Designing a minibinder against a GNAT family acetyltransferase

The target is a GNAT family acetyltransferase from Pseudomonadota, with this sequence: MEQGRHLAFSRSPQYARIMSQTSSSSPSLRIETLSGEALVPVLPALARLRLSVFRTWPYLYDGDQAYEQRYLQTYVRSPGAGVVLAWDGARAVGASTCLPMVEEEENVSEPFRKRGWDPARFFYFGESVLLPEYRGCGVGVAFFREREAHAKRVSNCDYATFCSVKRPENHPSRPADWVPLHEFWTRRGFTPFPSLTCRMSWKDVGEAEETEKELTFWIKSLSGAPLPEESKG

Its site is a helical surface that combines nonpolar residues (Val40, Pro41, Leu43, Pro44, Ala66, Val76) with polar ones (Gln65, Tyr67, Gln69, Gln73) and charged ones (Glu37, Arg48, Arg70, Arg77).

The starting binder has 80 residues and meets the site mainly through its first two helices: MSVEDKFIEIILEIYEYFFERNPEVAEYFVEFLKEIFREGVNDDSLRKVYEIYEEVKERMDEDEREFLEEMLKRLEEVMR

A model of the two together, with the target as the first chain:
Amino acid sequence: MEQGRHLAFSRSPQYARIMSQTSSSSPSLRIETLSGEALVPVLPALARLRLSVFRTWPYLYDGDQAYEQRYLQTYVRSPGAGVVLAWDGARAVGASTCLPMVEEEENVSEPFRKRGWDPARFFYFGESVLLPEYRGCGVGVAFFREREAHAKRVSNCDYATFCSVKRPENHPSRPADWVPLHEFWTRRGFTPFPSLTCRMSWKDVGEAEETEKELTFWIKSLSGAPLPEESKG
Amino acid sequence: MSVEDKFIEIILEIYEYFFERNPEVAEYFVEFLKEIFREGVNDDSLRKVYEIYEEVKERMDEDEREFLEEMLKRLEEVMR
């Protein structure tokens, strides 16, 4: 099936399946953060990893390799961008992206600007993906830790933020045993802002055309600045 | 899709083909991709891919040469 338009999805925040911190210790996975031209050799592996994870709940993204690779060049070109990779030997098993909000597309920053908030104060945490067999090994916590470290190293942003897709509880593709990650994100220090949303479009698996999705933001203070006044959640 | 986007997509396809098959050749395309991401695709870009082909053709087997020659035809069509 031809997958034509992935641009809106490529800017979508990612839902990461993240297990409890009480899981047994994993084999030694190598975690590294790559930026700029250092990303070029890993673009195909990163694209394959993203496609395999995004086809599942809650994204249900029907994409293709070539478009994913082209989209990922955005992170090569963005000066403040970082990609945290988890390696099992030579195999990329997880990845997590981030960049200054001002380097992301307007649809992400627009809701902040409309509230009178300065996008330059926010570091945006983009997509996180992790192969199912590697969940419960502490990788999700490492992704948040490494992206926060990157944000502090390359910027003076006061806040980290990400958004998550809203899907109906009765969605026909929802796994019966699915558990939302709200508690995990709260333990990482993030506060939900239910009225702060953006919209992104992508084609769901099994559908003929793209549809618009609504996503809700979560915010954490990196600098110790008080959270914006909207909501503590 | 822009001409530049189509060009880059084909180069990434070339890199992916060679990545495991012939890493020495793949490295030429990694360095070319870095150049493209810095400077963009321009009137010299196709010529540079031909220069890479000439540099590496004796280091490829028959299937690899046929693949890259087919990709060069696709790049020519994009640049017309």

All structures and binding effects here are model predictions, so experiments might show something different. Each variant is made from, and compared with, the working design, meaning the best one so far.

1. In the binder's first helix, Glu13 has no steady target contact and Phe19 only grazes target Pro41. Is p.Glu13Asp with p.Phe19Gln a predicted gain, loss or neutral change for binding? A gain, and both mutations enter the working design. Asp13 also lacks a steady partner, Gln19 still only grazes Pro41, and binder Glu16 loses a hydrogen bond to target Gln65. These contacts do not explain the improvement, and neither mutation can be credited alone.

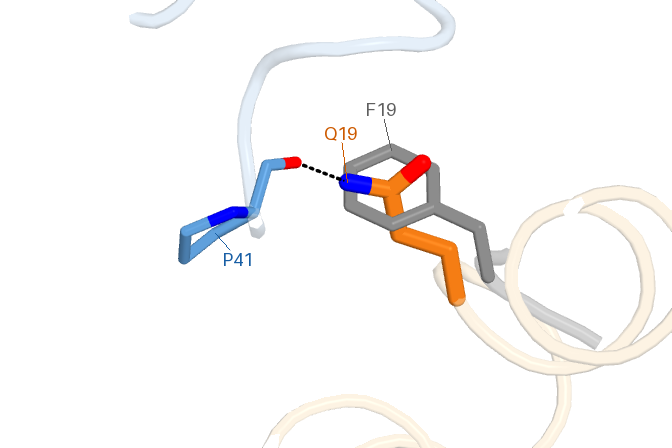
Binder mutation p.Phe19Gln beside target Pro41, with the old side chain gray, the new one orange and the target residue blue. Each close-up shows one of several predicted models, with close polar atoms joined by dashes; the description keeps to bonds found in a majority of the models.

2. Binder Glu9, in the first helix, rests against target Ala66. Is the p.Glu9Asn variant predicted to be the better binder? Yes, and it becomes the working design. Asn9 hydrogen bonds to the backbone of target Ala66 and to target Gln73, while binder Asp13 gains a hydrogen bond to target Gln69. The shorter, neutral amide probably suits this spot because it can donate hydrogen bonds as well as accept them.

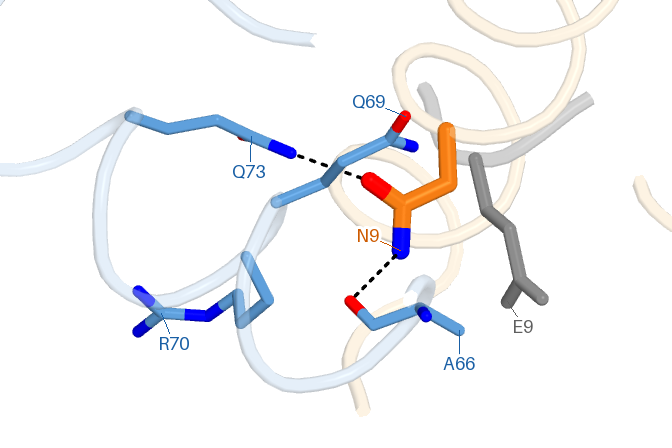
Binder mutation p.Glu9Asn among target Ala66, Gln69, Arg70 and Gln73.

3. Binder Glu16, in the first helix, touches target Pro44 and forms a salt bridge with Arg48. Binder Phe37, in the second, lies against target Val40, Leu43, Gln73, Val76 and Arg77. How does p.Glu16Lys with p.Phe37Met fare in the prediction? It fares far worse and is dropped. No reliable bound arrangement emerges. Lysine may repel Arg48, and flexible methionine may replace the ring poorly, but the two effects cannot be separated.

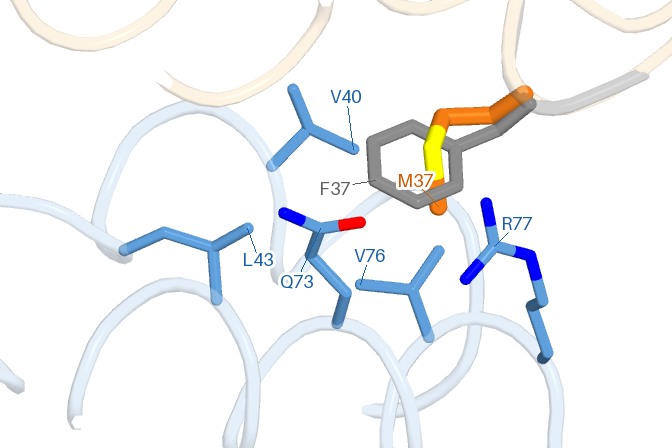
Binder mutation p.Phe37Met, overlaid on the earlier design's pose, with target Val40, Leu43, Gln73, Val76 and Arg77.

4. Binder Phe37 covers the patch around target Val40, Leu43 and Val76. Does p.Phe37Val alone count as a gain, a loss or neutral for predicted binding? A large loss, so Phe37 stays. The variant cannot be placed on the target with confidence. Valine is hydrophobic but probably too short to span this patch, and its branching near the backbone is less favorable in a helix.

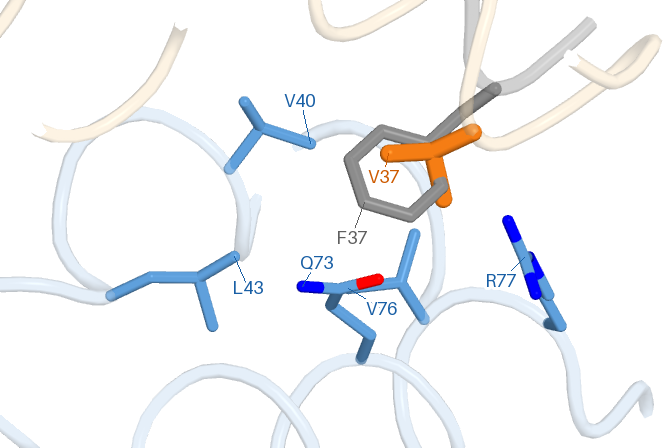
Binder mutation p.Phe37Val facing target Val40, Leu43, Gln73, Val76 and Arg77.

5. Binder Tyr15, in the first helix, lies against target Pro41 and Pro44 and hydrogen bonds to the Pro41 backbone. Is p.Tyr15Gly expected to make a better binder? No, it is predicted to be far worse, and Tyr15 is kept. The modelled complex is too uncertain to read contacts from. Glycine removes both the ring and its hydroxyl and can also loosen a helix, any of which could contribute.

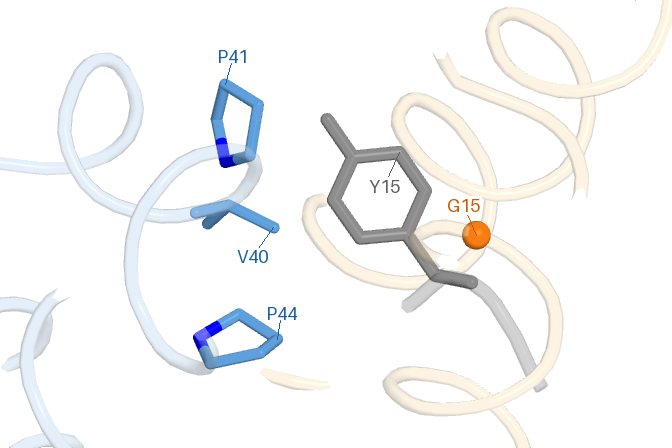
Binder mutation p.Tyr15Gly near target Val40, Pro41 and Pro44.

6. Binder Asn9 hydrogen bonds to target Gln73 and the backbone of target Ala66. How does p.Asn9Tyr compare with the working design? Its predicted binding is far worse, so it is set aside. Tyr9 leans on target Ala66 and Gln69 but makes neither hydrogen bond. Binder Leu12 also loses contact with target Pro44, and binder Asp13 loses its bond to Gln69. The bulky ring seems to disturb the seating of the first helix.

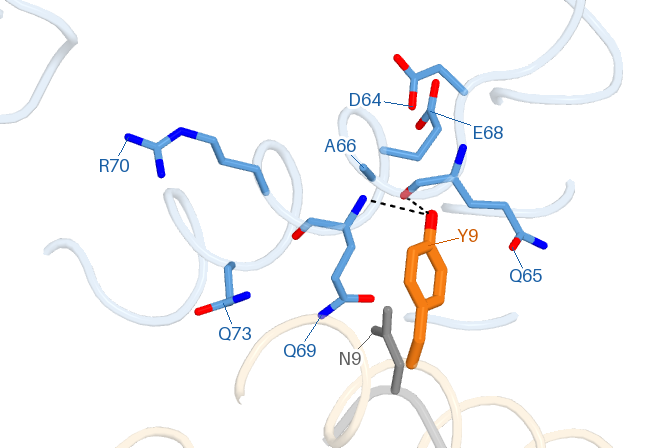
Binder mutation p.Asn9Tyr with nearby target residues, including Ala66, Gln69 and Gln73.

7. Binder Asn9 links target Ala66 and Gln73, while binder Glu16 meets target Pro44 and Arg48. Is p.Asn9Trp with p.Glu16Tyr a gain, a loss or neutral? A large predicted loss, and neither mutation is kept. No dependable binding position is found. Tryptophan may be too bulky at position 9, as tyrosine appears to be, though removing the charge that pairs with Arg48 could also matter.

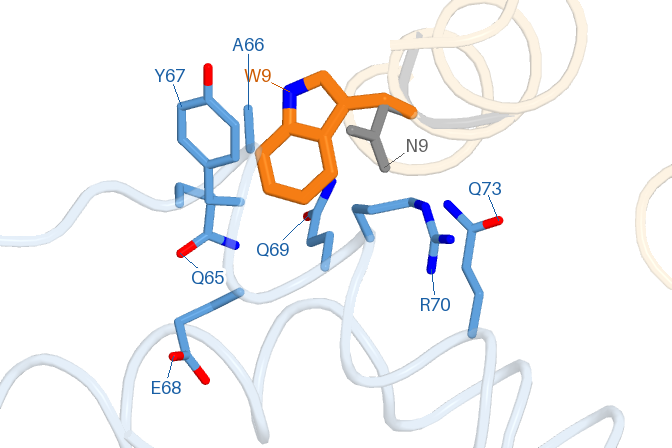
Binder mutation p.Asn9Trp, overlaid on the earlier design's pose, with target residues including Ala66, Gln69, Arg70 and Gln73.

8. Binder Asp13 hydrogen bonds to target Gln69. Is the p.Asp13Asn variant predicted to bind better? No, it is predicted to be comparable, and the working design keeps Asp13. Asn13 only brushes Gln69. This suggests that neither the hydrogen bond nor the negative charge at this position contributes much on its own.

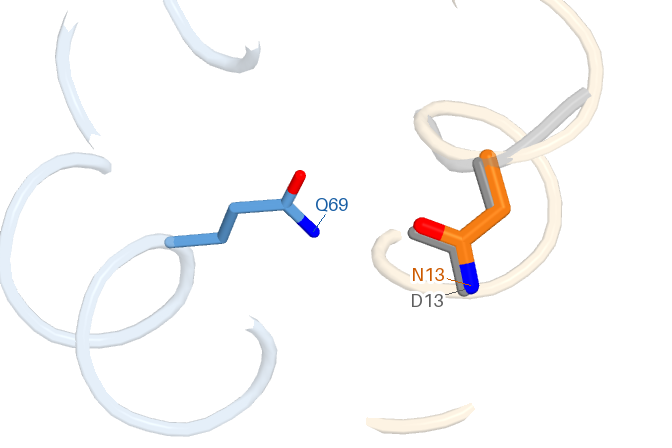
Binder mutation p.Asp13Asn next to target Gln69.

9. Binder Met1, in the loop that starts the chain, touches target Ala66 and Arg70. Binder Arg38, in the second helix, forms a salt bridge with target Glu37. How does p.Met1Trp with p.Arg38Tyr fare against the target? It fares far worse in the prediction and is discarded. The binder sits differently: Trp1 meets target Leu51 and Arg55, while Tyr38 lies against target Val76 and Arg77 and makes a backbone hydrogen bond to target Gln73. The new rings may favor another placement, or the lost salt bridge may have helped hold the original one. Neither mutation can be singled out.

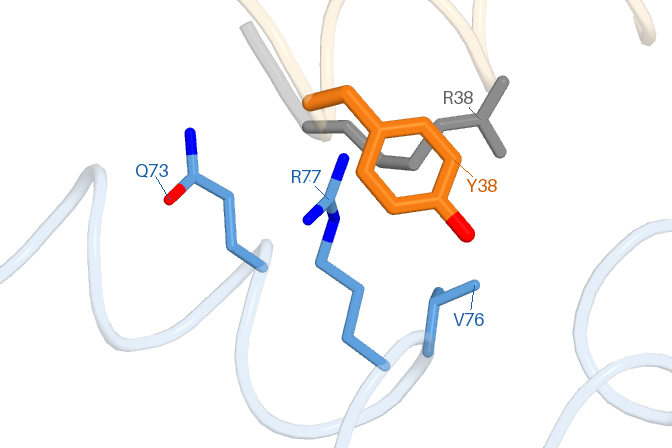
Binder mutation p.Arg38Tyr, with the old binder overlaid on the variant's pose, beside target Gln73, Val76 and Arg77.

10. Binder Ile8, in the first helix, sits against target Gln73. Would you call p.Ile8Tyr a gain, a loss or neutral for modelled binding? A large loss, so Ile8 remains. Tyr8 still touches Gln73, but binder Asn9 loses its hydrogen bonds to target Ala66 and Gln73, and binder Asp13 loses its bond to target Gln69. The larger side chain probably holds its neighbors away from their partners.

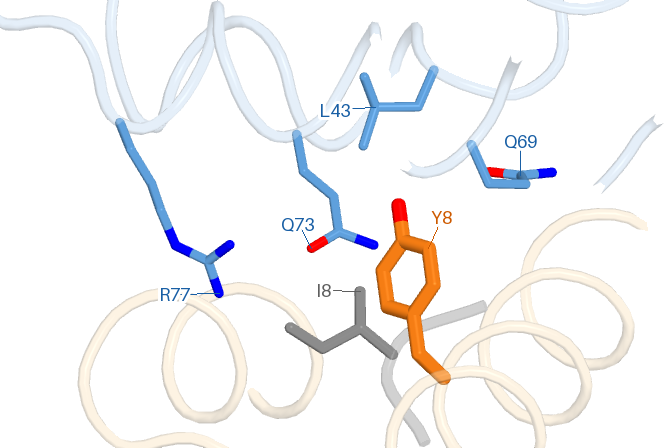
Binder mutation p.Ile8Tyr among target Leu43, Gln69, Gln73 and Arg77.

11. Binder Asn42 lies in a loop and has no lasting contact with the target. Is p.Asn42Asp predicted to improve binding? No, it comes out about the same and is not adopted. Asp42 finds no steady partner either, so the added charge presumably has little influence on the interface.

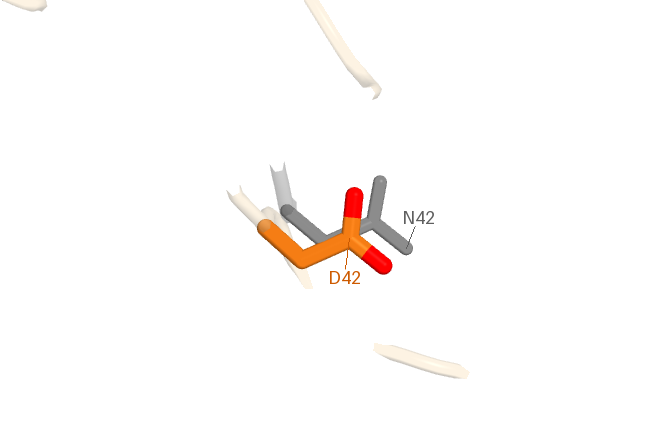
Binder mutation p.Asn42Asp, with no target residue close enough to draw.

12. Binder Glu16 pairs with target Arg48, and binder Phe37 covers the patch around target Val40, Leu43 and Val76. How does p.Glu16Lys with p.Phe37Leu fare beside the working design? It is predicted to fare far worse, and both original residues stay. Its position on the target is too uncertain to assign contacts. Leucine suits a helix but may lack the broad, flat surface needed here, and lysine again puts a positive charge near Arg48. Either or both could be responsible.

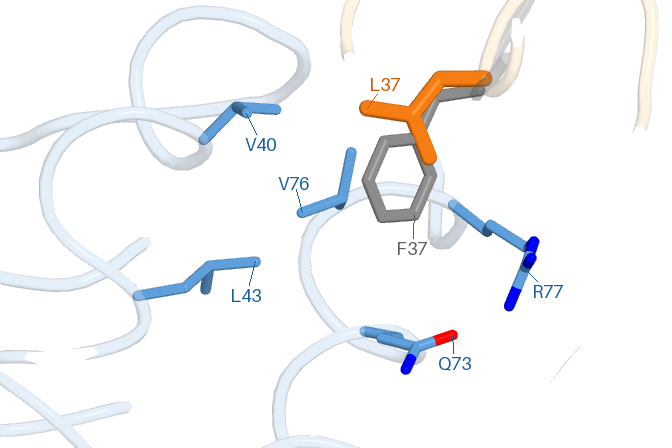
Binder mutation p.Phe37Leu, overlaid on the earlier design's pose, with target Val40, Leu43, Gln73, Val76 and Arg77.

13. Binder Asp5, in the first helix, rests against target Arg70 and forms a salt bridge with it. Is p.Asp5Glu a gain, a loss or neutral for predicted binding? A gain, and it joins the working design. Glu5 keeps both interactions with Arg70 and adds a backbone hydrogen bond to target Gln73. The extra methylene may let the charges pair while the helix settles more favorably, and glutamate is also generally a better helix former than aspartate.

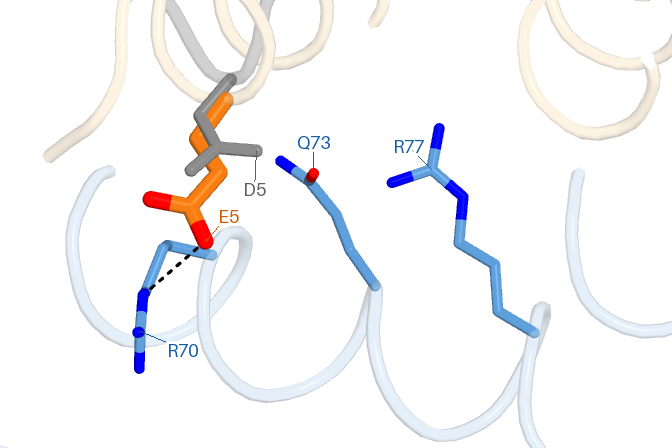
Binder mutation p.Asp5Glu with target Arg70, Gln73 and Arg77.

14. Binder Arg80 ends the chain in a loop, without steady target contact. Is the p.Arg80Gln variant expected to be the better binder? No, the prediction is comparable, so Arg80 is retained. Gln80 does not engage the target either, which probably explains why removing the charge matters so little.

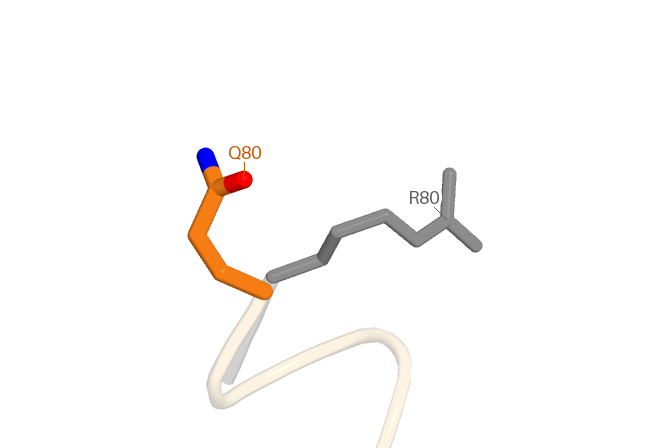
Binder mutation p.Arg80Gln, with no target residue near enough to show.

15. Binder Ile10 belongs to the first helix but makes no persistent contact with the target. How does p.Ile10Val fare against the working design? It fares about equally in the prediction and is not carried forward. Val10 likewise stays out of the interface, and the binder appears to tolerate a slightly smaller hydrophobic residue here.

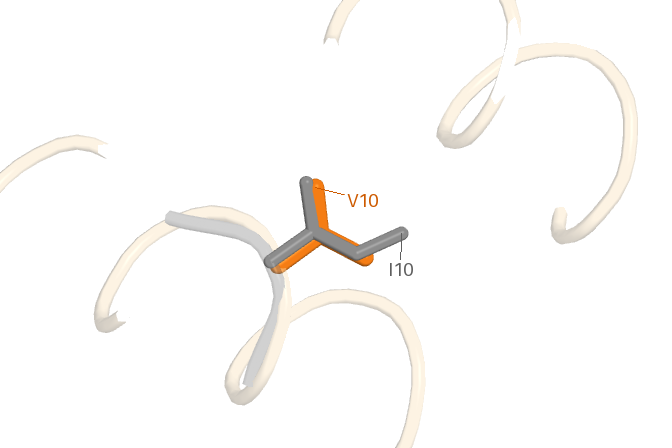
Binder mutation p.Ile10Val, with no target residue within drawing range.

The best design overall is variant 13, which carries p.Asp5Glu, p.Glu9Asn, p.Glu13Asp and p.Phe19Gln. It has a confidently modelled interface and is predicted to bind far better than the starting design. Its sequence is: MSVEEKFINIILDIYEYFQERNPEVAEYFVEFLKEIFREGVNDDSLRKVYEIYEEVKERMDEDEREFLEEMLKRLEEVMR

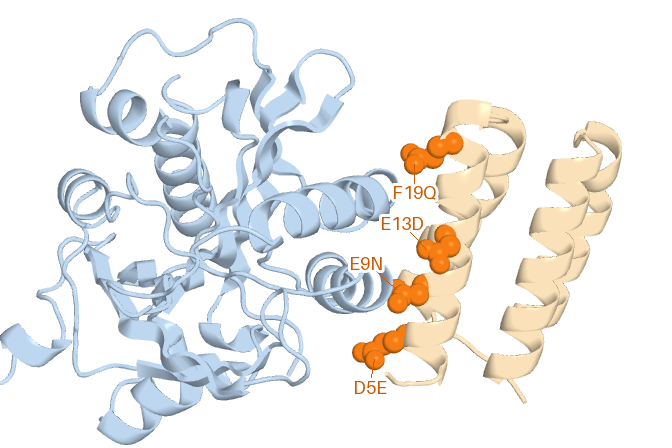
The whole final complex, with the target pale blue, the binder pale orange and the side chains that differ from the start as orange spheres.

What does this target want from a binder? The predictions favor two aromatic anchors: binder Phe37 across target Val40, Leu43 and Val76, and binder Tyr15 against target Pro41 and Pro44. Binder Leu12, Val30 and Leu33 add nonpolar contacts around them, although no variant tests these. Near target Ala66 and Gln73, the predictions favor modest size, with aliphatic Ile8 beside a small hydrogen-bonding amide, Asn9.

Complementary charges surround this core. Binder Glu5 pairs with target Arg70 and is favored over the shorter aspartate. Binder Glu4, Glu16 and Arg38 pair with target Arg77, Arg48 and Glu37, respectively, though their separate contributions are untested. The conservative changes tried singly at binder positions 10, 13, 42 and 80 make little predicted difference. The predictions argue against shrinking either aromatic anchor or putting large rings at positions 8 and 9. With less certainty, because those mutations come in pairs, they also argue against giving up the charges of Glu16 and Arg38 or placing tryptophan at position 1.